Designing a minibinder against a Hymenobacter helix-turn-helix regulator

A tyrosine, set next to a proline in one helix, offers a binder a broad aromatic surface on this target, a helix-turn-helix transcriptional regulator from Hymenobacter. The sequence shown may be just one domain.

Target: MLYIKHMVCARGIRVVRQELEGLGLQVLDVRLGAATVAGPAEAVDWPRVRAALEAARFALLETWHQTLVERVSGAVNRRLRQPGEVLRHRAFGAAVAQELGLSYPQLSAAFARLGTGQTLAGFLLGERLAYAQELLASSDLGVGLIARRLGYSSLAHFSGQFRRLTRCSPSTYRRLQQAEVGLD

Starting 66-residue minibinder: QKLSEEELEKIAKIFSELYNEVKDLDSDEARKKMWKKLKKNKDKLSEDAYKILVREFLDFYIHDFA

The predicted pose of the binder on its target:
């Protein structure tokens, strides 16, 4: 998993995918702040990857920063996928921090020291929306049920936040993604 | 947007105080207190440090609106 500074919108996701594929990497996934490539880490030409990302005005996180982000991402993804646990966003963030042995302000401070320009809350939102996109593309769960599962108190708030960050509504996203898969 | 260790620690302290002041408040009261704290600290921080603090506050507050 590569953690990438300044990849904070859908355009950035597309550019990063293009850069990594242009280097010959098999890109498995790209989402806000992260990319997954196939193969062992030692097979990757890290200096070349770093140079390409920097030329496109992104940045690869240092290895020890990546460890913190990996621990947070792992905790977030596990909790989002637990069927019996639905926490409002403030309580969700506190639970993620507690799993890492930190208070929420302590984890927030550690995230600020990364120097990425992304806040902890912004990172949690990005992970939440990536899971929402996955559910929209791969299931028939109602948009309202998805919103509730992700800790939103109303569909309107979920839809608004989704649109602000992804540039389309949840329903439109589902229709386009499932139509595209059906054409294959 | 590299900040000194002193600025990073100051931001962390302000956010920690704000978090503890608002964690048990409803969203409207939390929002008002967060903005009051931000205004109080605006002149005490560099422009870059203040922007980071405002962004943490907005991201924290926006996510709690759900």
């Amino acid at each position: 998993m590569l953690y990438i500074k300044h990849m904070v919108c859908a355009r950035g996701i597309r550019v990063v995918r293009q850069e990594l594929e242009g280097l010959g990497l098999q890109v498995l996934d790209v989402r806000l702040g992260a990319a997954t490539v196939a193969g062992p880490a030692e097979a990757v030409d890290w200096p070349r990857v770093r140079a390409a990302l920097e030329a496109a005005r992104f940045a690869l996180l240092e290895t020890w920063h990546q460890t913190l982000v990996e621990r947070v991402s792992g905790a977030v993804n596990r909790r989002l996928r637990q069927p019996g646990e639905v926490l409002r966003h403030r309580a969700f963030g506190a639970a993620v921090a507690q799993e890492l042995g930190l208070s929420y302000p302590q984890l927030s401070a550690a995230f600020a020291r990364l120097g990425t320009g992304q806040t902890l809350a912004g990172f949690l939102l990005g992970e939440r929306l990536a899971y929402a996109q996955e559910l929209l593309a791969s299931s028939d769960l109602g948009v309202g049920l998805i919103a509730r599962r992700l800790g939103y108190s109303s569909l309107a708030h979920f839809s608004g936040q989704f649109r602000r960050l992804t540039r389309c509504s949840p329903s439109t996203y589902r229709r386009l993604q499932q139509a595209e898969v059906g054409l294959d | 947007q590299k900040l000194s260790e002193e600025e990073l620690e100051k931001i962390a302290k302000i956010f920690s105080e704000l978090y503890n002041e608002v964690k048990d408040l409803d969203s409207d009261e939390a929002r008002k207190k967060m903005w009051k704290k931000l205004k109080k600290n605006k002149d005490k921080l560099s422009e870059d440090a203040y922007k980071i603090l405002v962004r943490e506050f907005l991201d924290f507050y926006i996510h709690d609106f759900a």

All structures are predictions, and the binding verdicts are computed from them, not measured. The tyrosine is the target's Y104. Residues numbered above 66 belong to the target, and the rest to the binder unless stated. Each mutant is compared with the working design, the best so far, which is initially the starting sequence.

1. What does Q1I/D59L/F65V do? Result: predicted binding is about the same, and the swaps are dropped. In helix 3, L59 keeps the aspartate's contact with A121 but cannot hydrogen-bond to T119. V65 loses a backbone bond to H157, and I1 only grazes the target's H6. New bonds from E56 to Y104 and the A121 backbone may offset the losses.

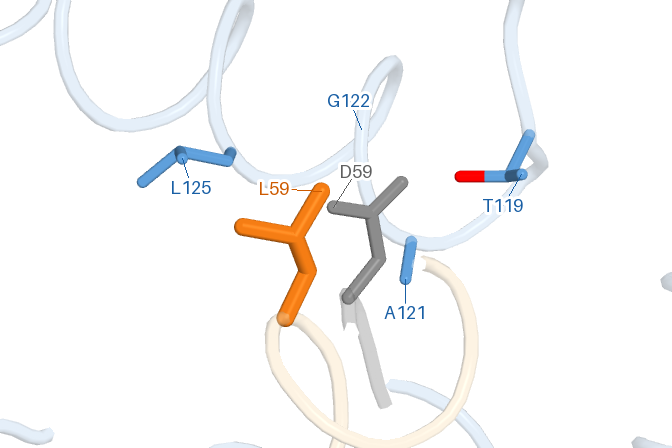
D59L near T119, A121 and G122, with the old side chain gray, the new one orange and target residues blue. Each close-up shows one of several predicted models, with close polar atoms joined by dashes; a bond that most other predictions lack is treated as absent in the text.

2. How does Y19R fare in helix 1? Result: the mutant is predicted to bind worse and is set aside. Y19 lies against Y104 and P105, whereas the arginine version cannot be placed reliably on the target. A flexible, charged chain is probably a poor substitute for a flat ring against these two rings.

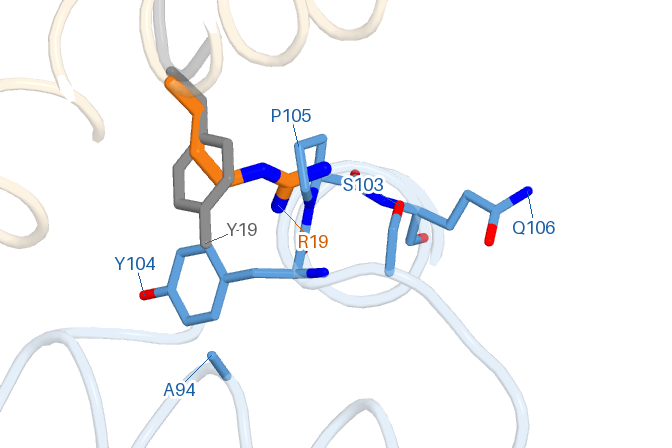
Y19R laid onto the earlier design's pose, near A94, Y104 and P105.

3. What follows from Y19E/D59N/F60I? Result: predicted binding is worse, so the working design stands. The swaps remove the rings that meet Y104 from positions 19 and 60, and neutralize the aspartate bonded to T119. The modelled placement is uncertain, and no single swap can be blamed.

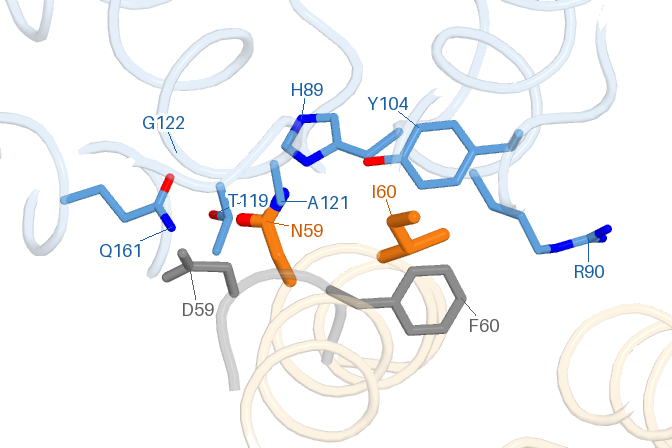
F60I and D59N near R90, Y104, T119 and A121.

4. What about S16R/F65V? Result: no real change in predicted binding, and neither swap is kept. R16 touches P105 just as the serine does. V65 here retains the bond to H157, which uses the backbone and needs no particular side chain.

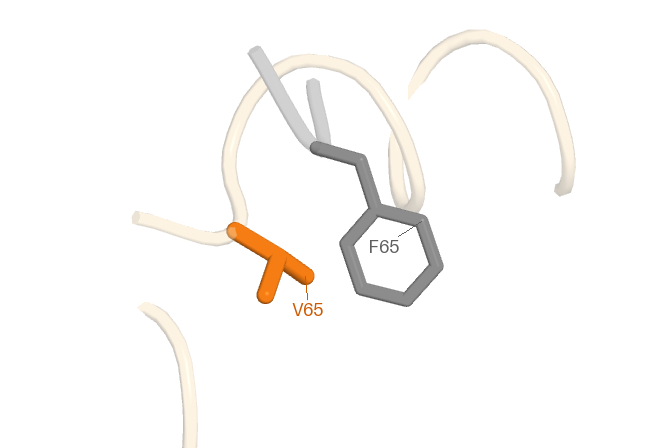
F65V, with no target residue close enough to be drawn.

5. Where does Y19H/F60L lead? Result: this pair is expected to bind worse and is discarded. Histidine offers Y104 and P105 a smaller, more polar ring, while leucine replaces the phenylalanine that meets R90 and Y104. Reduced aromatic surface is a plausible cause, though the model yields no dependable arrangement to check.

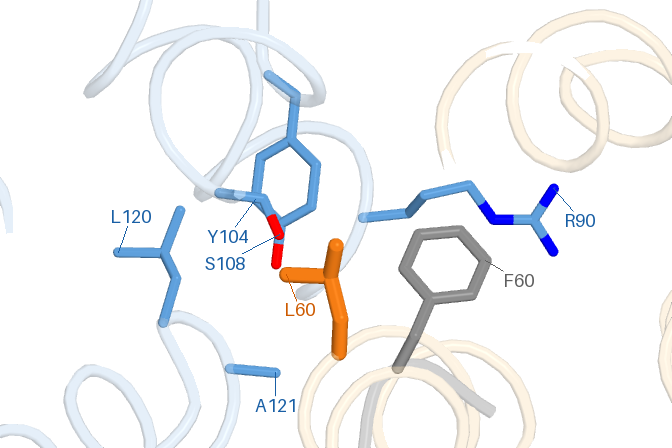
F60L laid onto the earlier design's pose, near R90, Y104 and A121.

6. What happens with S16P/F65L? Result: the prediction is for worse binding, and the working design stays. The former contacts, S16 with P105 and the F65 backbone with H157, cannot be followed in this uncertain complex. Proline lacks the amide hydrogen a helix needs, so it may distort helix 1, but it is not tested alone.

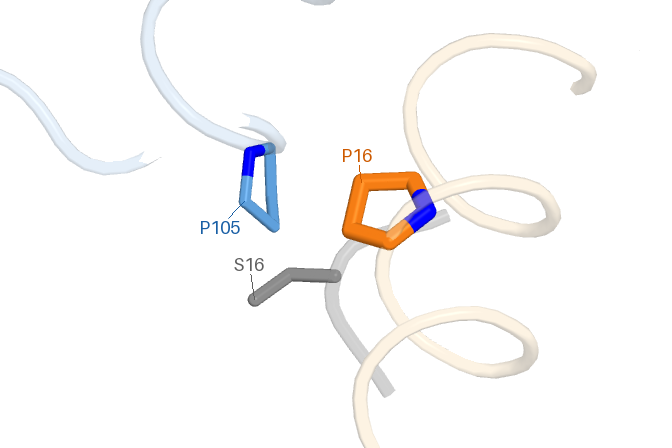
S16P beside the target's P105.

7. What is the effect of F60W? Result: the mutant is predicted to bind far better and becomes the working design. Phenylalanine touches R90 and Y104, while tryptophan settles against Y104. Nearby, D64 gains a salt bridge and H63 a backbone bond, both with R128, though E56 loses S108 and T119. The larger ring probably suits Y104 and reseats helix 3.

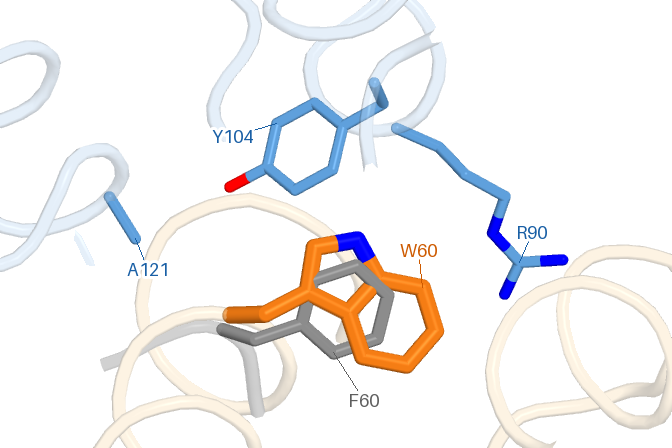
F60W near R90, Y104 and A121.

8. How does Y19F/L25I compare? Result: far worse predicted binding rules out the pair, and its position on the target is unclear. F19 keeps the ring that faces Y104 and P105 but lacks the hydroxyl. I25 branches close to the backbone in a loop that had been hydrogen-bonded to R90. Either swap could be responsible.

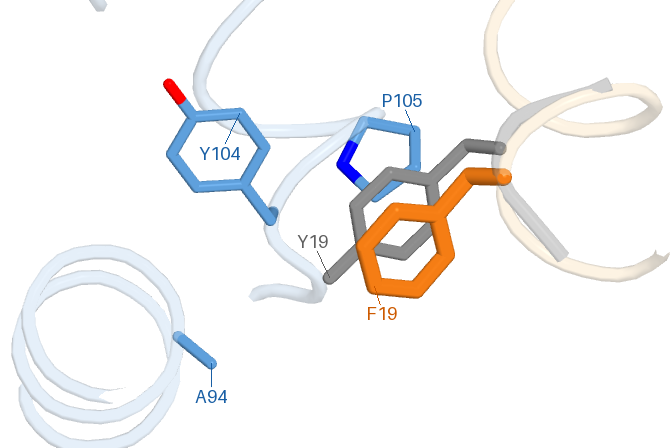
Y19F near A94, Y104 and P105.

9. What comes of R55K/H63L/D64H in helix 3? Result: the trio is predicted to bind better, and all three swaps carry forward. H63 had touched A121 and L125 and bonded to H89, R128 and Q161. Leucine gives up those bonds and nestles among F92, A121, L124 and L125, a nonpolar patch that plausibly prefers it. H64 trades the aspartate's links to Y104, A121 and R128 for contact with R90 and a bond to its backbone. K55 stays against T119 but loses the bond to the G117 backbone. The credit cannot be divided.

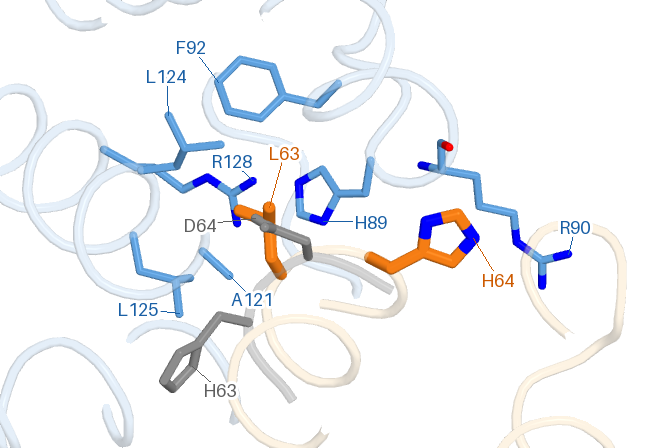
H63L and D64H near R90, F92, A121, L124, L125 and R128.

10. What does A12V/F65D bring? Result: the mutant is expected to bind far worse and is not kept. V12 presses on A109, which alanine only brushes. F65 had rested against R90, but D65 merely skims S153 and H157. L63 also loses F92, and E9 its salt bridge to R113. Crowding at 12 or the loss of the ring at 65 could have shifted the binder.

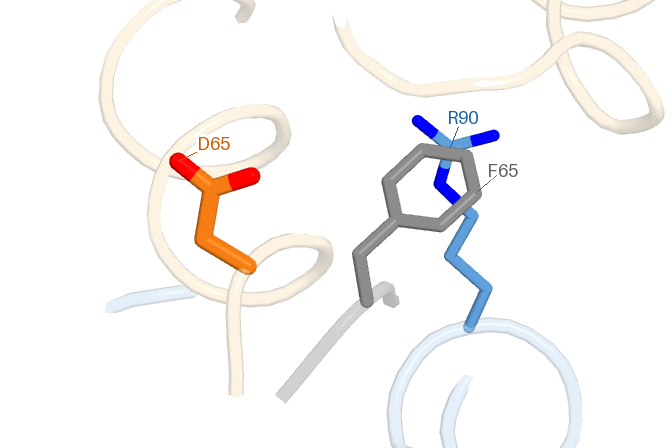
F65D near the target's R90.

11. How about A66S, at the binder's tip? Result: predicted binding holds level, so alanine stays. Serine keeps the contact with Y152 and the backbone pairing with S153, and adds hydrogen bonds to H89 and R128, while L63 loses F92. Bonds at an exposed chain end may do little more than replace bonds to water.

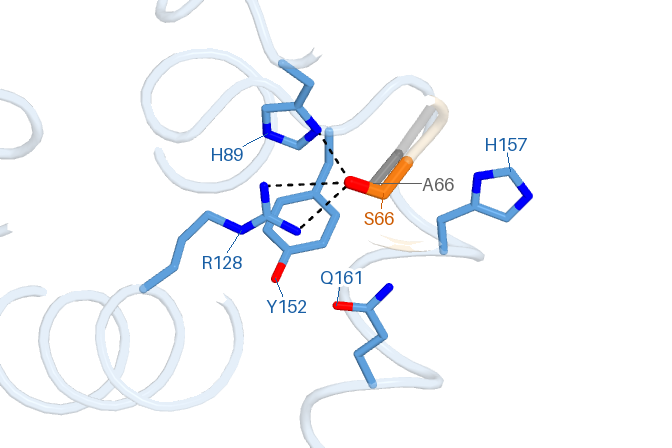
A66S near H89, R128, Y152 and H157.

12. What does L25W do in the loop after helix 1? Result: it is predicted to bind far worse and is dropped. L25 makes only slight contact with R90, yet with tryptophan the model finds no trustworthy placement. The contacts do not explain this, though the bulky ring may disturb the binder's own loop.

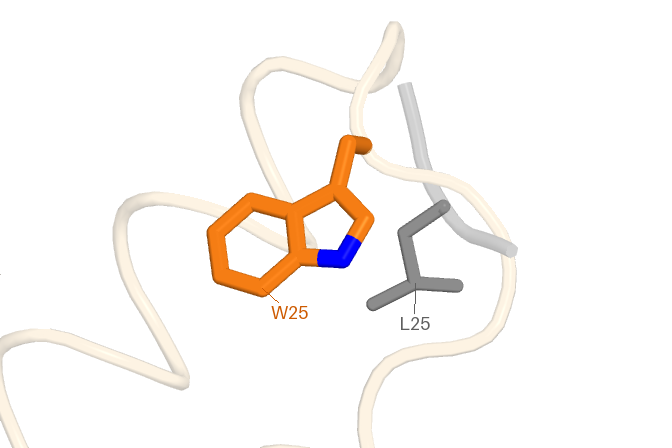
L25W laid onto the earlier design's pose, with no target residue close enough to be drawn.

13. How does L8H/I52F turn out? Result: predicted binding is better, and both swaps join the working design. L8 only grazes R113, whereas H8 lies against A112 and R113. In helix 3, I52 has no lasting contact, but F52 reaches A112 and T119. The two rings appear to extend the interface around A112, although neither is tested alone. Backbone bonds also form from L25 to R90 and from A66 to H89.

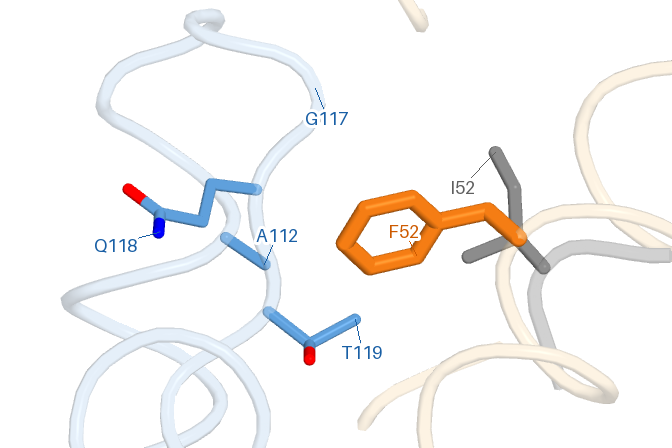
I52F near A112, G117, Q118 and T119.

14. What is the outcome of L63Q/H64F/F65A? Result: the working design stays, as this mutant is predicted to bind far worse. Q63 meets H89 and bonds to the A121 backbone but abandons F92, L124 and L125. F64 still touches R90 without histidine's hydrogen bond, and A65 no longer reaches R90. Leaving the nonpolar patch uncovered probably contributes, though all three swaps give something up.

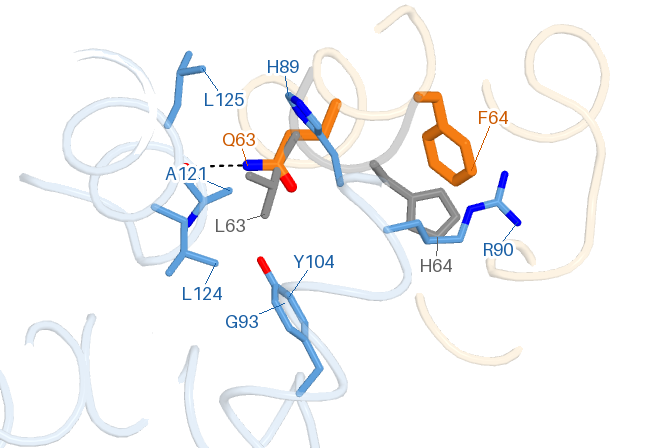
L63Q and H64F near H89, R90, A121, L124 and L125.

15. What does R31Q do in helix 2? Result: predicted binding is essentially unchanged, and arginine stays. Neither side chain makes lasting contact with the target, and the loss of the A66 backbone bond to H89 has no evident cost.

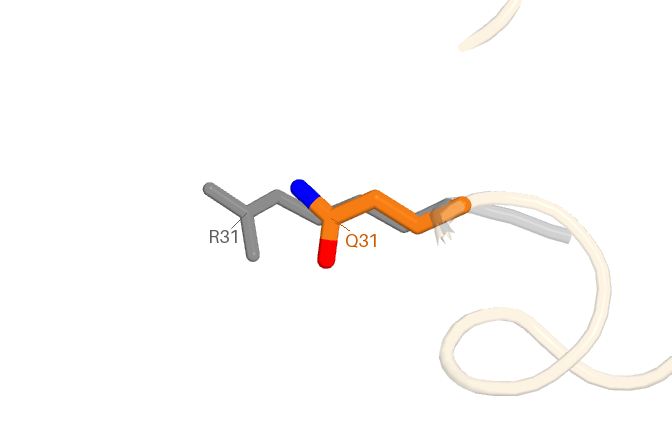
R31Q, with no target residue close enough to be drawn.

The best design overall is mutant 13, which carries L8H/I52F/R55K/F60W/H63L/D64H. Its interface is modelled with confidence, and it is predicted to bind far better than the start.

Final sequence: QKLSEEEHEKIAKIFSELYNEVKDLDSDEARKKMWKKLKKNKDKLSEDAYKFLVKEFLDWYILHFA

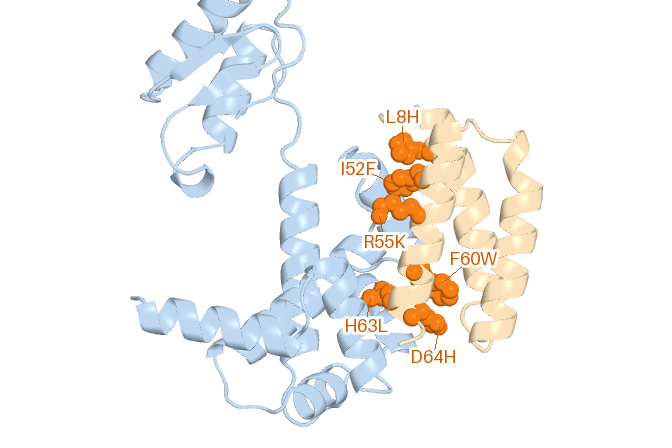
The final complex, target pale blue and binder pale orange, with side chains that differ from the start as orange spheres.

What does this target want? The predictions favor aromatic rings against its Y104 and P105: tyrosine at binder position 19 and tryptophan at 60, the only swap that improves the design on its own. They also favor leucine at 63 for the patch of F92, A121, L124 and L125, histidine at 64 beside R90, and rings at 8 and 52 around A112, although these preferences come from combined swaps. Polar contacts complete the modelled interface, with E5 pairing with R113, E56 bonding to S108, D59 to T119, and the backbone of A66 to S153.

The predictions argue against arginine at 19 and tryptophan at 25. With less certainty, they discourage other replacements at those positions, proline at 16, aliphatic side chains at 60, glutamine at 63, and valine at 12 together with aspartate at 65. Extra hydrogen bonds at the binder's tip bring no predicted gain.